How does a small protein hold on to a surface that offers an exposed strand edge, a hydrophobic patch and charges of both signs, all side by side? The strand needs backbone hydrogen bonds, the patch needs side chains of a matching shape, and the charged groups need either water or a partner. That is the problem posed by our target, a BMP family ABC transporter substrate-binding protein from Streptomyces.

Here is the target's sequence: MAGVIGVLVWLLGSDPAAARPPRPVSHVDTATRACLLTSTDSDPGVARTWAAMRQLAAGGTSSVVVQRYHLPDEADGATYVNTLVQLRCSTIVSTGAGARAAVATTLAAGHPRGVRFAVVADRPVAGATRVDPGSVSAQALAGLIGRRERP

And here is the 84-residue minibinder we start from: DKLSPGEPYIIKFKEGDNVIYVIFVGITSRKELFEKIVKYGRKVLKEFYPDSTEEQFEKLKKEYKEFVKNPSKEGIIDLEEIFQ

The two are predicted to dock like this:
């Protein structure tokens, strides 16, 4: 697990350092990480979903970090989802047929502890919250993203 | 040339404030890493710049060649910088 957290450290190096760095805090416990998983197929809901997630993170009422991940065509979808779980995604929102299939495969094999899943799709996936692609919004995602799954 | 397959490669494609991560697992060679970065770099380029040209992609591919010479497990490819 420690190696996974180290993968995200580079973020501090990409910003012009006009401000003094804050005191280090635990990277594991300070923010809810919500992850958008997109597949390679075009999906008009991707932009709307990502904008909604960014809006929720910017709202400031709770500490939420949002990240967007692309699922490669040849990747094992369930392995990819498990990698996101190991990267501490507490919420995984999927868009596109490939990403939906990856989530469905993962949930059929057993629901990862402490992780909530959503599918932005017309069809449901057992164990995941369905969000309609035509009406996805920060409000629609707020109950899912701002809450950690019980251990 | 051989690479350790243990930890994933996480590649960040950045365009201004827009960031897409792609995770590659089980990579065993620089050739394999380059081929995957090229493949998914083209897809990401078309998403951010749908009218991009083959010439613009060749500029981006030079960044991929430099990255794979000494690859890190965390890579950054800044699309905005490459087209300036």
């Amino acid at each position: 697990m420690a190696g996974v957290i180290g993968v995200l450290v580079w973020l501090l190096g990409s910003d012009p350092a006009a401000a003094r760095p804050p005191r280090p805090v635990s990277h594991v416990d300070t923010a809810t990480r919500a992850c958008l998983l997109t597949s390679t197929d075009s999906d008009p809901g991707v932009a709307r979903t990502w904008a909604a997630m960014r809006q929720l993170a910017a709202g400031g009422t709770s500490s939420v970090v949002v990240q967007r991940y692309h699922l490669p065509d040849e990747a094992d979808g369930a392995t990819y989802v498990n990698t996101l779980v190991q990267l501490r995604c507490s919420t995984i929102v999927s868009t596109g047929a490939g990403a939906r299939a990856a989530v469905a495969t993962t949930l059929a094999a057993g629901h990862p502890r402490g992780v909530r899943f959503a599918v932005v799709a017309d069809r449901p996936v057992a164990g995941a919250t369905r969000v309609d692609p035509g009406s996805v919004s920060a409000q629609a995602l707020a109950g899912l993203i701002g809450r950690r799954e019980r251990p | 040339d051989k690479l350790s397959p243990g930890e994933p490669y996480i590649i960040k494609f950045k365009e201004g404030d827009n960031v897409i991560y792609v995770i590659f697992v089980g990579i065993t060679s620089r050739k394999e890493l380059f081929e995957k970065i090229v493949k998914y770099g083209r897809k990401v380029l078309k998403e951010f710049y749908p009218d991009s040209t083959e010439e613009q992609f060749e500029k981006l591919k030079k960044e991929y060649k430099e990255f794979v010479k000494n690859p890190s497990k965390e890579g950054i490819i800044d699309l905005e910088e490459i087209f300036q």

Every structure and every effect on binding that I describe comes from computation, with no experiment behind it.

In the starting model, the binder's second strand pairs with a target strand, Y21 making backbone hydrogen bonds to the target's R68 and H70. Nearby, the binder's I10 and I23 reach a target helix, while its first helix faces a target loop carrying P72, D73 and E74. We compare each variant with the best design so far, which I call the baseline. All mutations are in the binder.

We begin with V22I, which is predicted to strengthen binding greatly. Valine at this position in the second strand touches the target's P72. Isoleucine keeps that contact and also reaches H70, and the binder shifts in its pose. The extra carbon probably fills space beside these rings while preserving the beta-branched shape that suits a strand. This variant becomes the baseline.

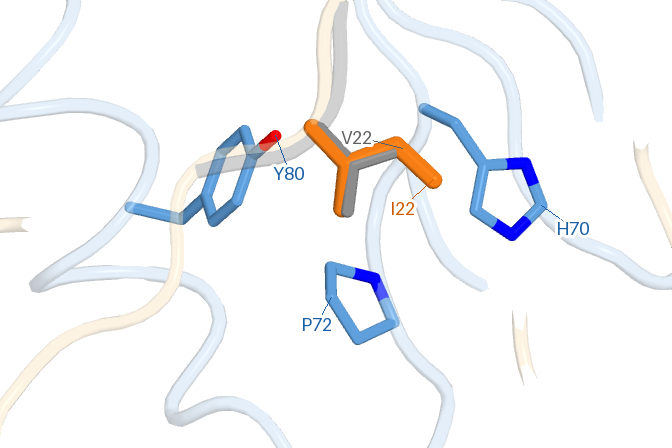
V22I beside target H70, P72 and Y80, with the old side chain gray, the new one orange and the target's residues blue. Throughout, dashed lines are the polar contacts of just the one model drawn; only those that persist from model to model count as bonds in the text.

Now take I22N, I23L and Y40E together. The predicted effect is strongly negative, and the binder can no longer be placed reliably. Asparagine puts a polar amide where I22 meets the target's H70 and P72, and glutamate puts a negative charge where Y40 hydrogen-bonds to the acidic loop. Either could be costly, but we cannot separate the mutations.

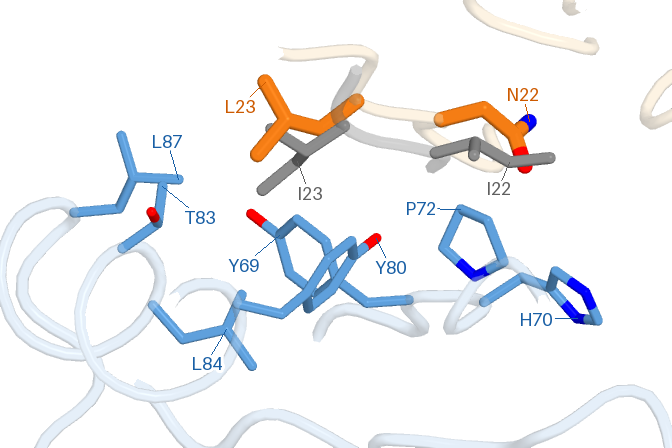
I23L and I22N overlaid on the baseline pose, near target Y69, H70, P72 and Y80.

I22M, on its own, is predicted to destabilize the complex severely. No dependable bound structure emerges, so we have only the old contacts to reason from. Methionine is hydrophobic, but it is longer and more flexible than isoleucine, which suggests that the space by the target's H70 and P72 selects for shape as well.

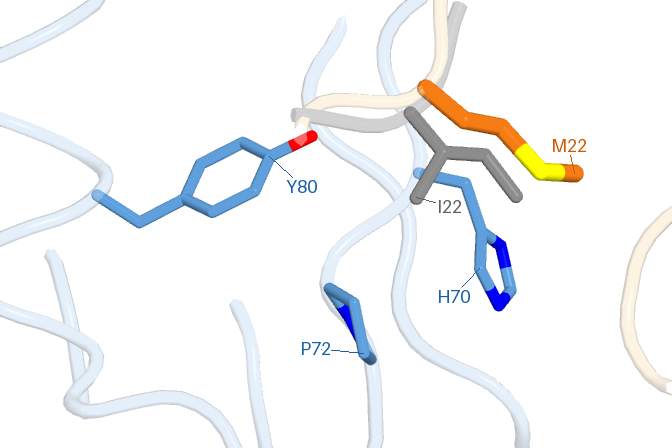
I22M with target H70, P72 and Y80.

Combining I20D, Y21M and K36H is predicted to weaken binding sharply, leaving the pose uncertain. In the baseline, I20 lies against the target's R68, Y21 rests on Q67 and Y69, and K36 forms a salt bridge with E74. You might expect aspartate to pair with that arginine, but any such benefit is apparently outweighed in a variant that gives up a branched hydrocarbon, an aromatic ring and a full positive charge.

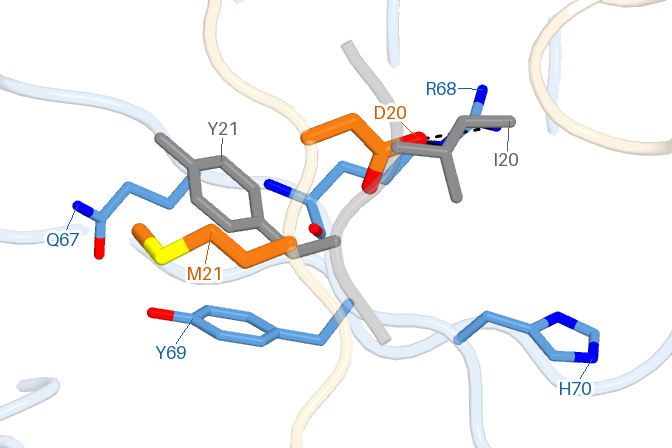
Y21M and I20D along target Q67, R68, Y69 and H70.

What about the charge reversal E47R? Its predicted effect is large and negative. E47, in the binder's first helix, makes a salt bridge with the target's R68. Arginine would replace that attraction with repulsion, a plausible reason why the model finds no convincing way to dock.

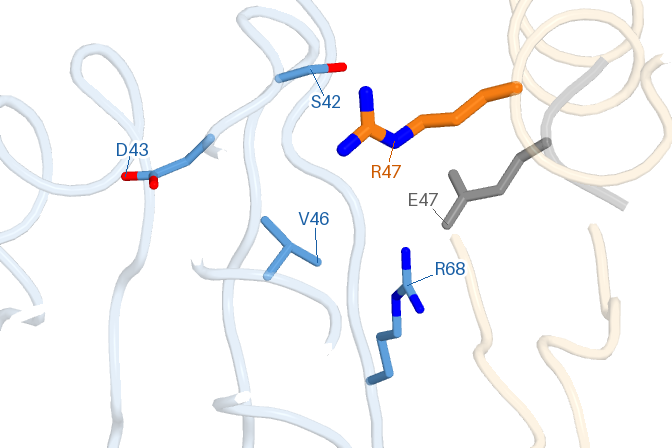
E47R overlaid on the baseline pose, near target S42, D43, V46 and R68.

Y21N, I23L and Y40I together are predicted to weaken binding, clearly though less drastically. The pose shifts, with N21 keeping the backbone pairing and the contact with the target's Y69 but losing Q67. L23 extends its reach to the target's L84 and L87, and the binder's P8 now meets T83. I40, however, touches only H70, giving up the tyrosine's hold on the target's P72, D73 and E74. The added packing on the helix seems too little to repay the loss of the tyrosines.

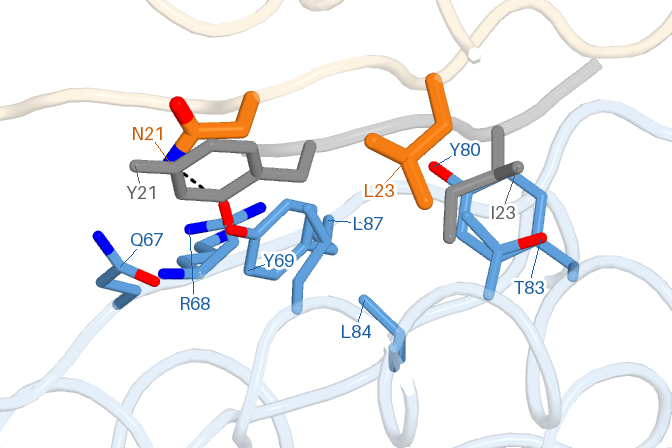
I23L and Y21N among target Q67, Y69, Y80, T83, L84 and L87.

With I10V, I22L and K39S, we see a large predicted destabilization and no trustworthy pose. Valine shortens the side chain that touches the target's L87, leucine moves the branch point beside H70 and P72, and serine removes a salt bridge to E74. Each looks modest, and any of them could contribute.

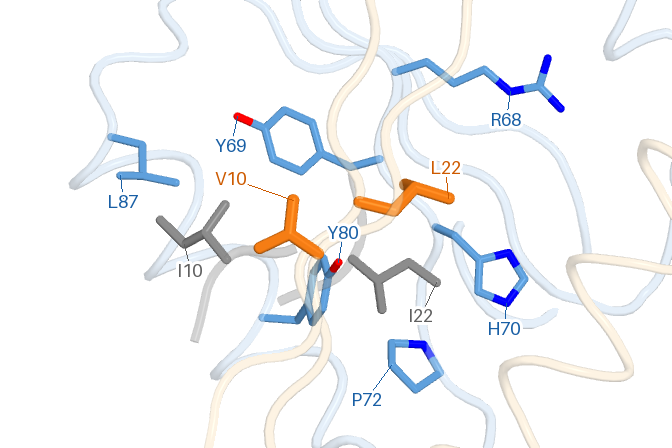
I22L and I10V overlaid on the baseline pose, near target H70, P72, Y80 and L87.

The single mutation I20Q is predicted to weaken binding greatly. Isoleucine lies against the target's R68, and glutamine's contacts cannot be assigned with confidence. Remember that arginine has a hydrocarbon stem as well as a charged tip, so a nonpolar, strand-favoring neighbor may serve it better here than a flexible amide.

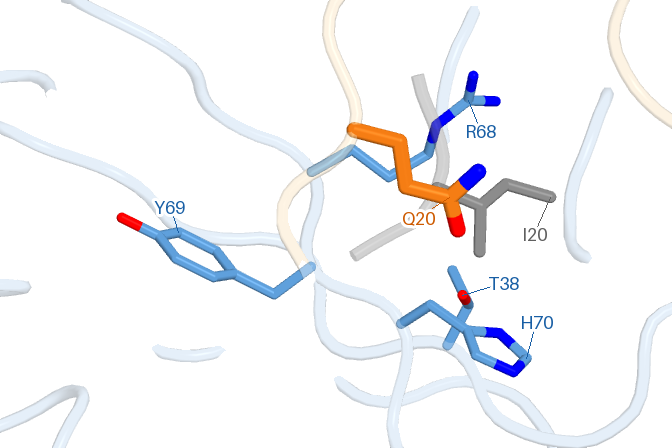
I20Q with target T38, R68, Y69 and H70.

Next come I22L, K39N and Y40V, and their joint predicted effect is strongly negative. The binder's position is left unresolved. Besides reshaping position 22, this variant removes the charge that pairs K39 with the target's E74, and valine has neither the reach nor the hydroxyl of Y40. A poorer grip on the acidic loop is a likely part of the explanation.

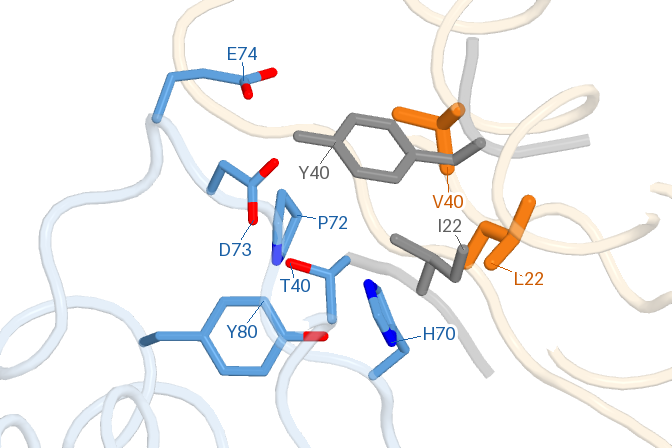
Y40V and I22L overlaid on the baseline pose, near target H70, P72, D73 and E74.

A variant carrying I23S, Y40E and L60F is predicted to destabilize the complex greatly, with no well-defined arrangement of the partners. Serine offers little of the nonpolar surface that I23 sets against the target's Y69, Y80 and T83, and glutamate again confronts the acidic loop. L60, in the binder's second helix, has no consistent target contact, so its part is unclear.

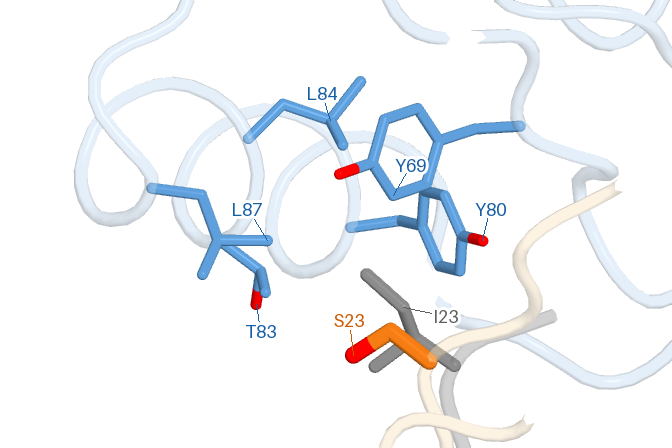
I23S with target Y69, Y80, T83, L84 and L87.

Now consider I22L alone. It is predicted to weaken binding sharply, and it is enough by itself to cost the model a reliable pose. Leucine and isoleucine have the same atoms, so the position of the branch probably matters, whether for fitting the target's H70 and P72 or for holding the strand in shape. It also means that the earlier variants containing I22L tell us little about their other mutations.

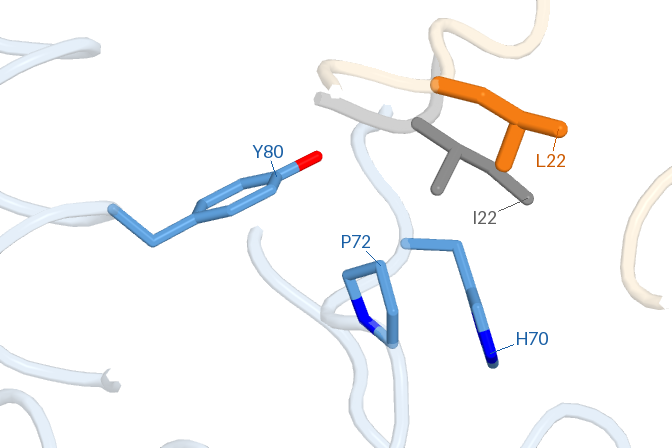
I22L with target H70, P72 and Y80.

V25H, R30P and E81K arrive together, and they are predicted to stabilize the complex greatly. V25, in a binder loop, has no lasting contact with the target. With the pose shifted, histidine settles against the target's T79 and Y80 and hydrogen-bonds to T83, a polar ring suiting a surface of hydroxyl and aromatic groups. Positions 30 and 81 make no steady contact before or after. H25 is therefore the likeliest contributor, although no variant isolates it. All three mutations join V22I in the baseline.

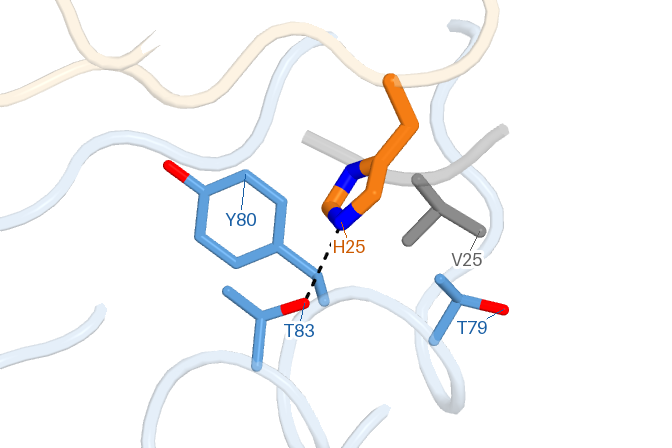
V25H with target T79, Y80 and T83.

On that background, S4T, I23W and H25N have a strongly negative predicted effect, and the docking becomes uncertain. Tryptophan may be too bulky for the space among the target's Y69, Y80 and T83, while asparagine lacks the ring that H25 lays against T79 and Y80. The binder's S4 has no regular contact to lose.

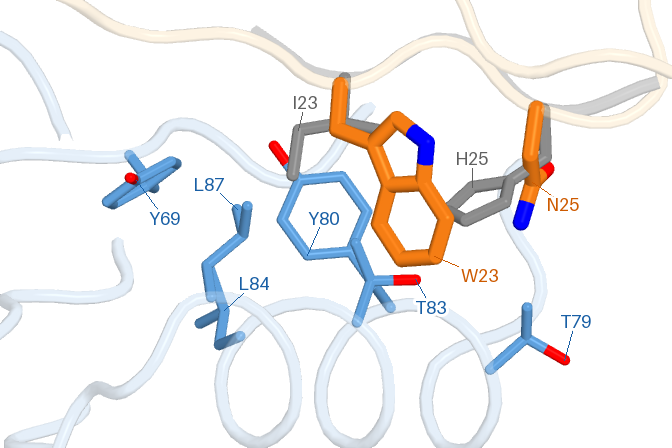
I23W and H25N overlaid on the baseline pose, near target Y69, T79, Y80 and T83.

For I22T, the prediction is much weaker binding. Here we do get a pose, though a shifted one. Threonine keeps the target's P72 but loses H70, and the binder's H25 loses its contact with Y80. Beta branching may be what preserves a pose, as with valine, but this smaller, more polar side chain apparently cannot fill the site as isoleucine does.

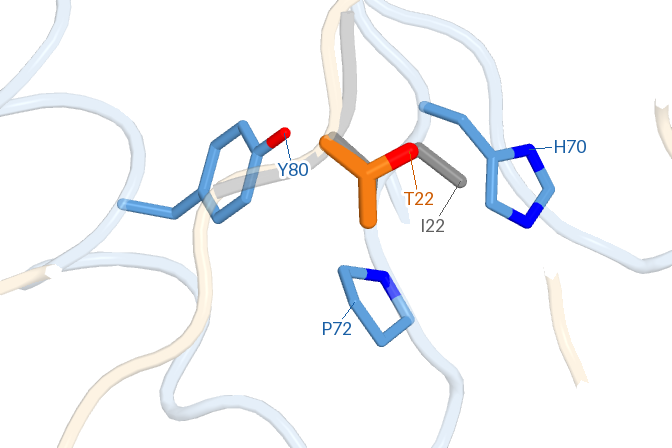
I22T with target H70, P72 and Y80.

Together, L3F, K12L and I20R are predicted to destabilize the complex severely, and no clear binding mode remains. In the baseline, L3 only grazes the target's T83 and L87, and K12 has no persistent contact. Suspicion falls on I20R, which would set a positive charge against the target's R68, though the other mutations may share the cost.

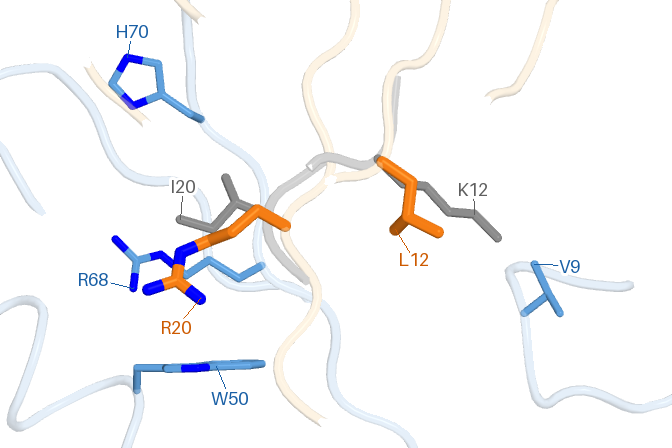
I20R and K12L overlaid on the baseline pose, near target V9, W50, R68 and H70.

K2H leaves predicted binding essentially unchanged. Lysine, near the binder's amino terminus, just brushes the target's Q86, and histidine makes no sustained contact. The pose shifts, but there seems to be little at stake here, and the baseline keeps K2.

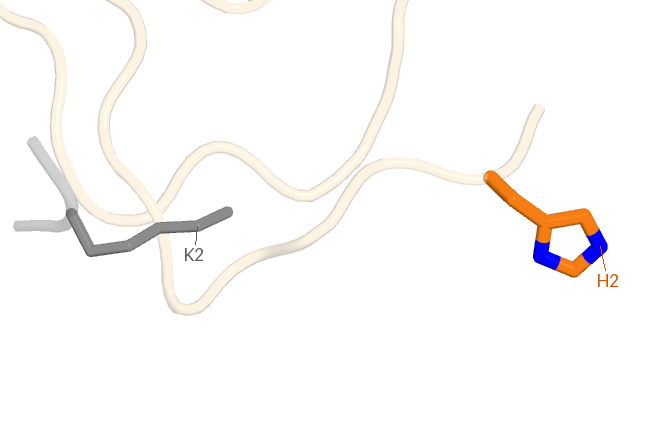
K2H, with the old binder laid onto the new pose and no target residue close enough to draw.

I23R is predicted to weaken binding by a wide margin. Isoleucine nestles among the target's Y69, Y80 and T83, whereas the arginine variant has no credible placement. Putting a long, charged side chain into this largely nonpolar patch would presumably strip away water without supplying a countercharge.

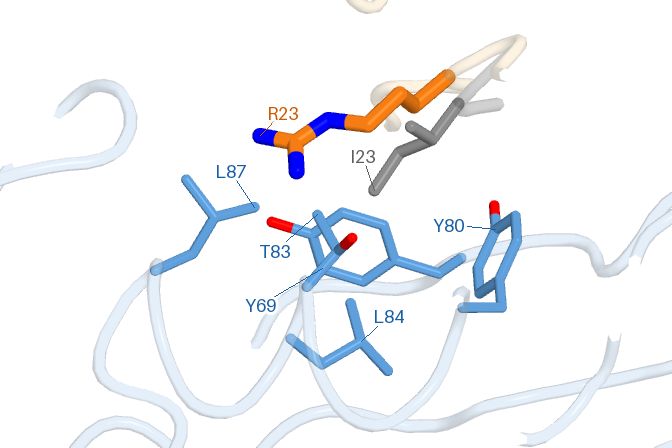
I23R overlaid on the baseline pose, near target Y69, Y80, T83, L84 and L87.

And Y40K? The predicted effect is strongly negative, with the bound geometry in doubt. Lysine might seem a good match for the target's D73 and E74. But tyrosine lies against H70, P72 and E74 while hydrogen-bonding to E74 and the backbone of D73, and a positive charge appears to be no substitute for that combination.

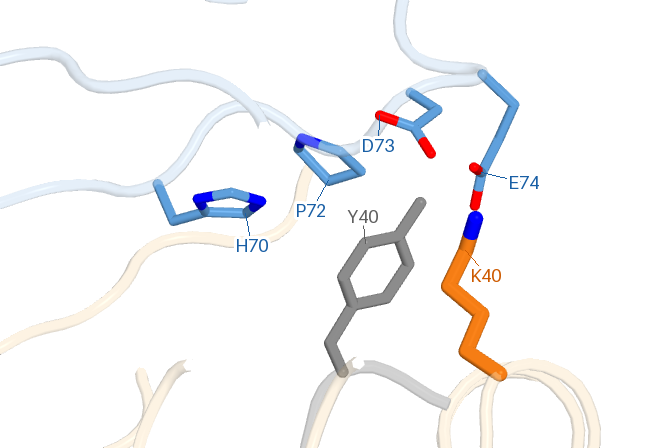
Y40K overlaid on the baseline pose, near target H70, P72, D73 and E74.

The best design of the series therefore carries V22I, V25H, R30P and E81K. Its interface is modelled with confidence, and it is predicted to bind far more strongly than the start.

Here is its sequence: DKLSPGEPYIIKFKEGDNVIYIIFHGITSPKELFEKIVKYGRKVLKEFYPDSTEEQFEKLKKEYKEFVKNPSKEGIIDLEKIFQ

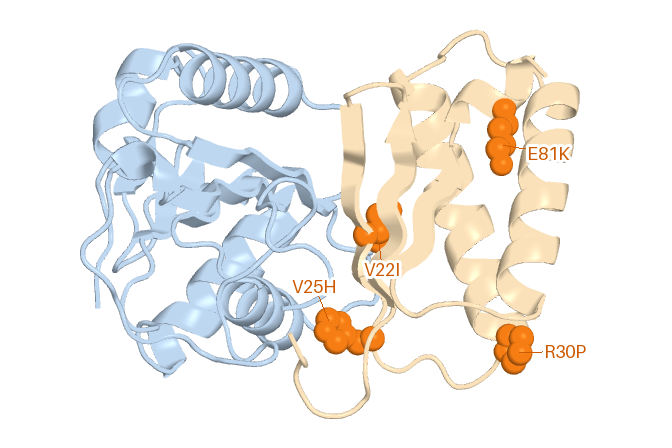
The whole final complex, with the target pale blue, the binder pale orange and the side chains that differ from the start as orange spheres.

So what does this target want? The predictions favor a binder strand that pairs with the target's R68 and H70 through Y21, surrounded by closely fitted hydrophobic side chains: I20 against the target's R68, I22 against H70 and P72, and I23 among Y69, Y80 and T83. The favored design also sets I10 and H25 against the target helix, brings the ring and hydroxyl of Y40 to the acidic loop, and matches charges around the edge, with K36 and K39 facing the target's E74, K43 facing D73, and E47 facing R68.

The same predictions argue against polar or charged replacements at binder positions 20 and 23, a positive charge at 47, and giving up the tyrosine at 40. At position 22, even close hydrophobic relatives fall far short of isoleucine, so match the shape of the side chain as carefully as its chemistry.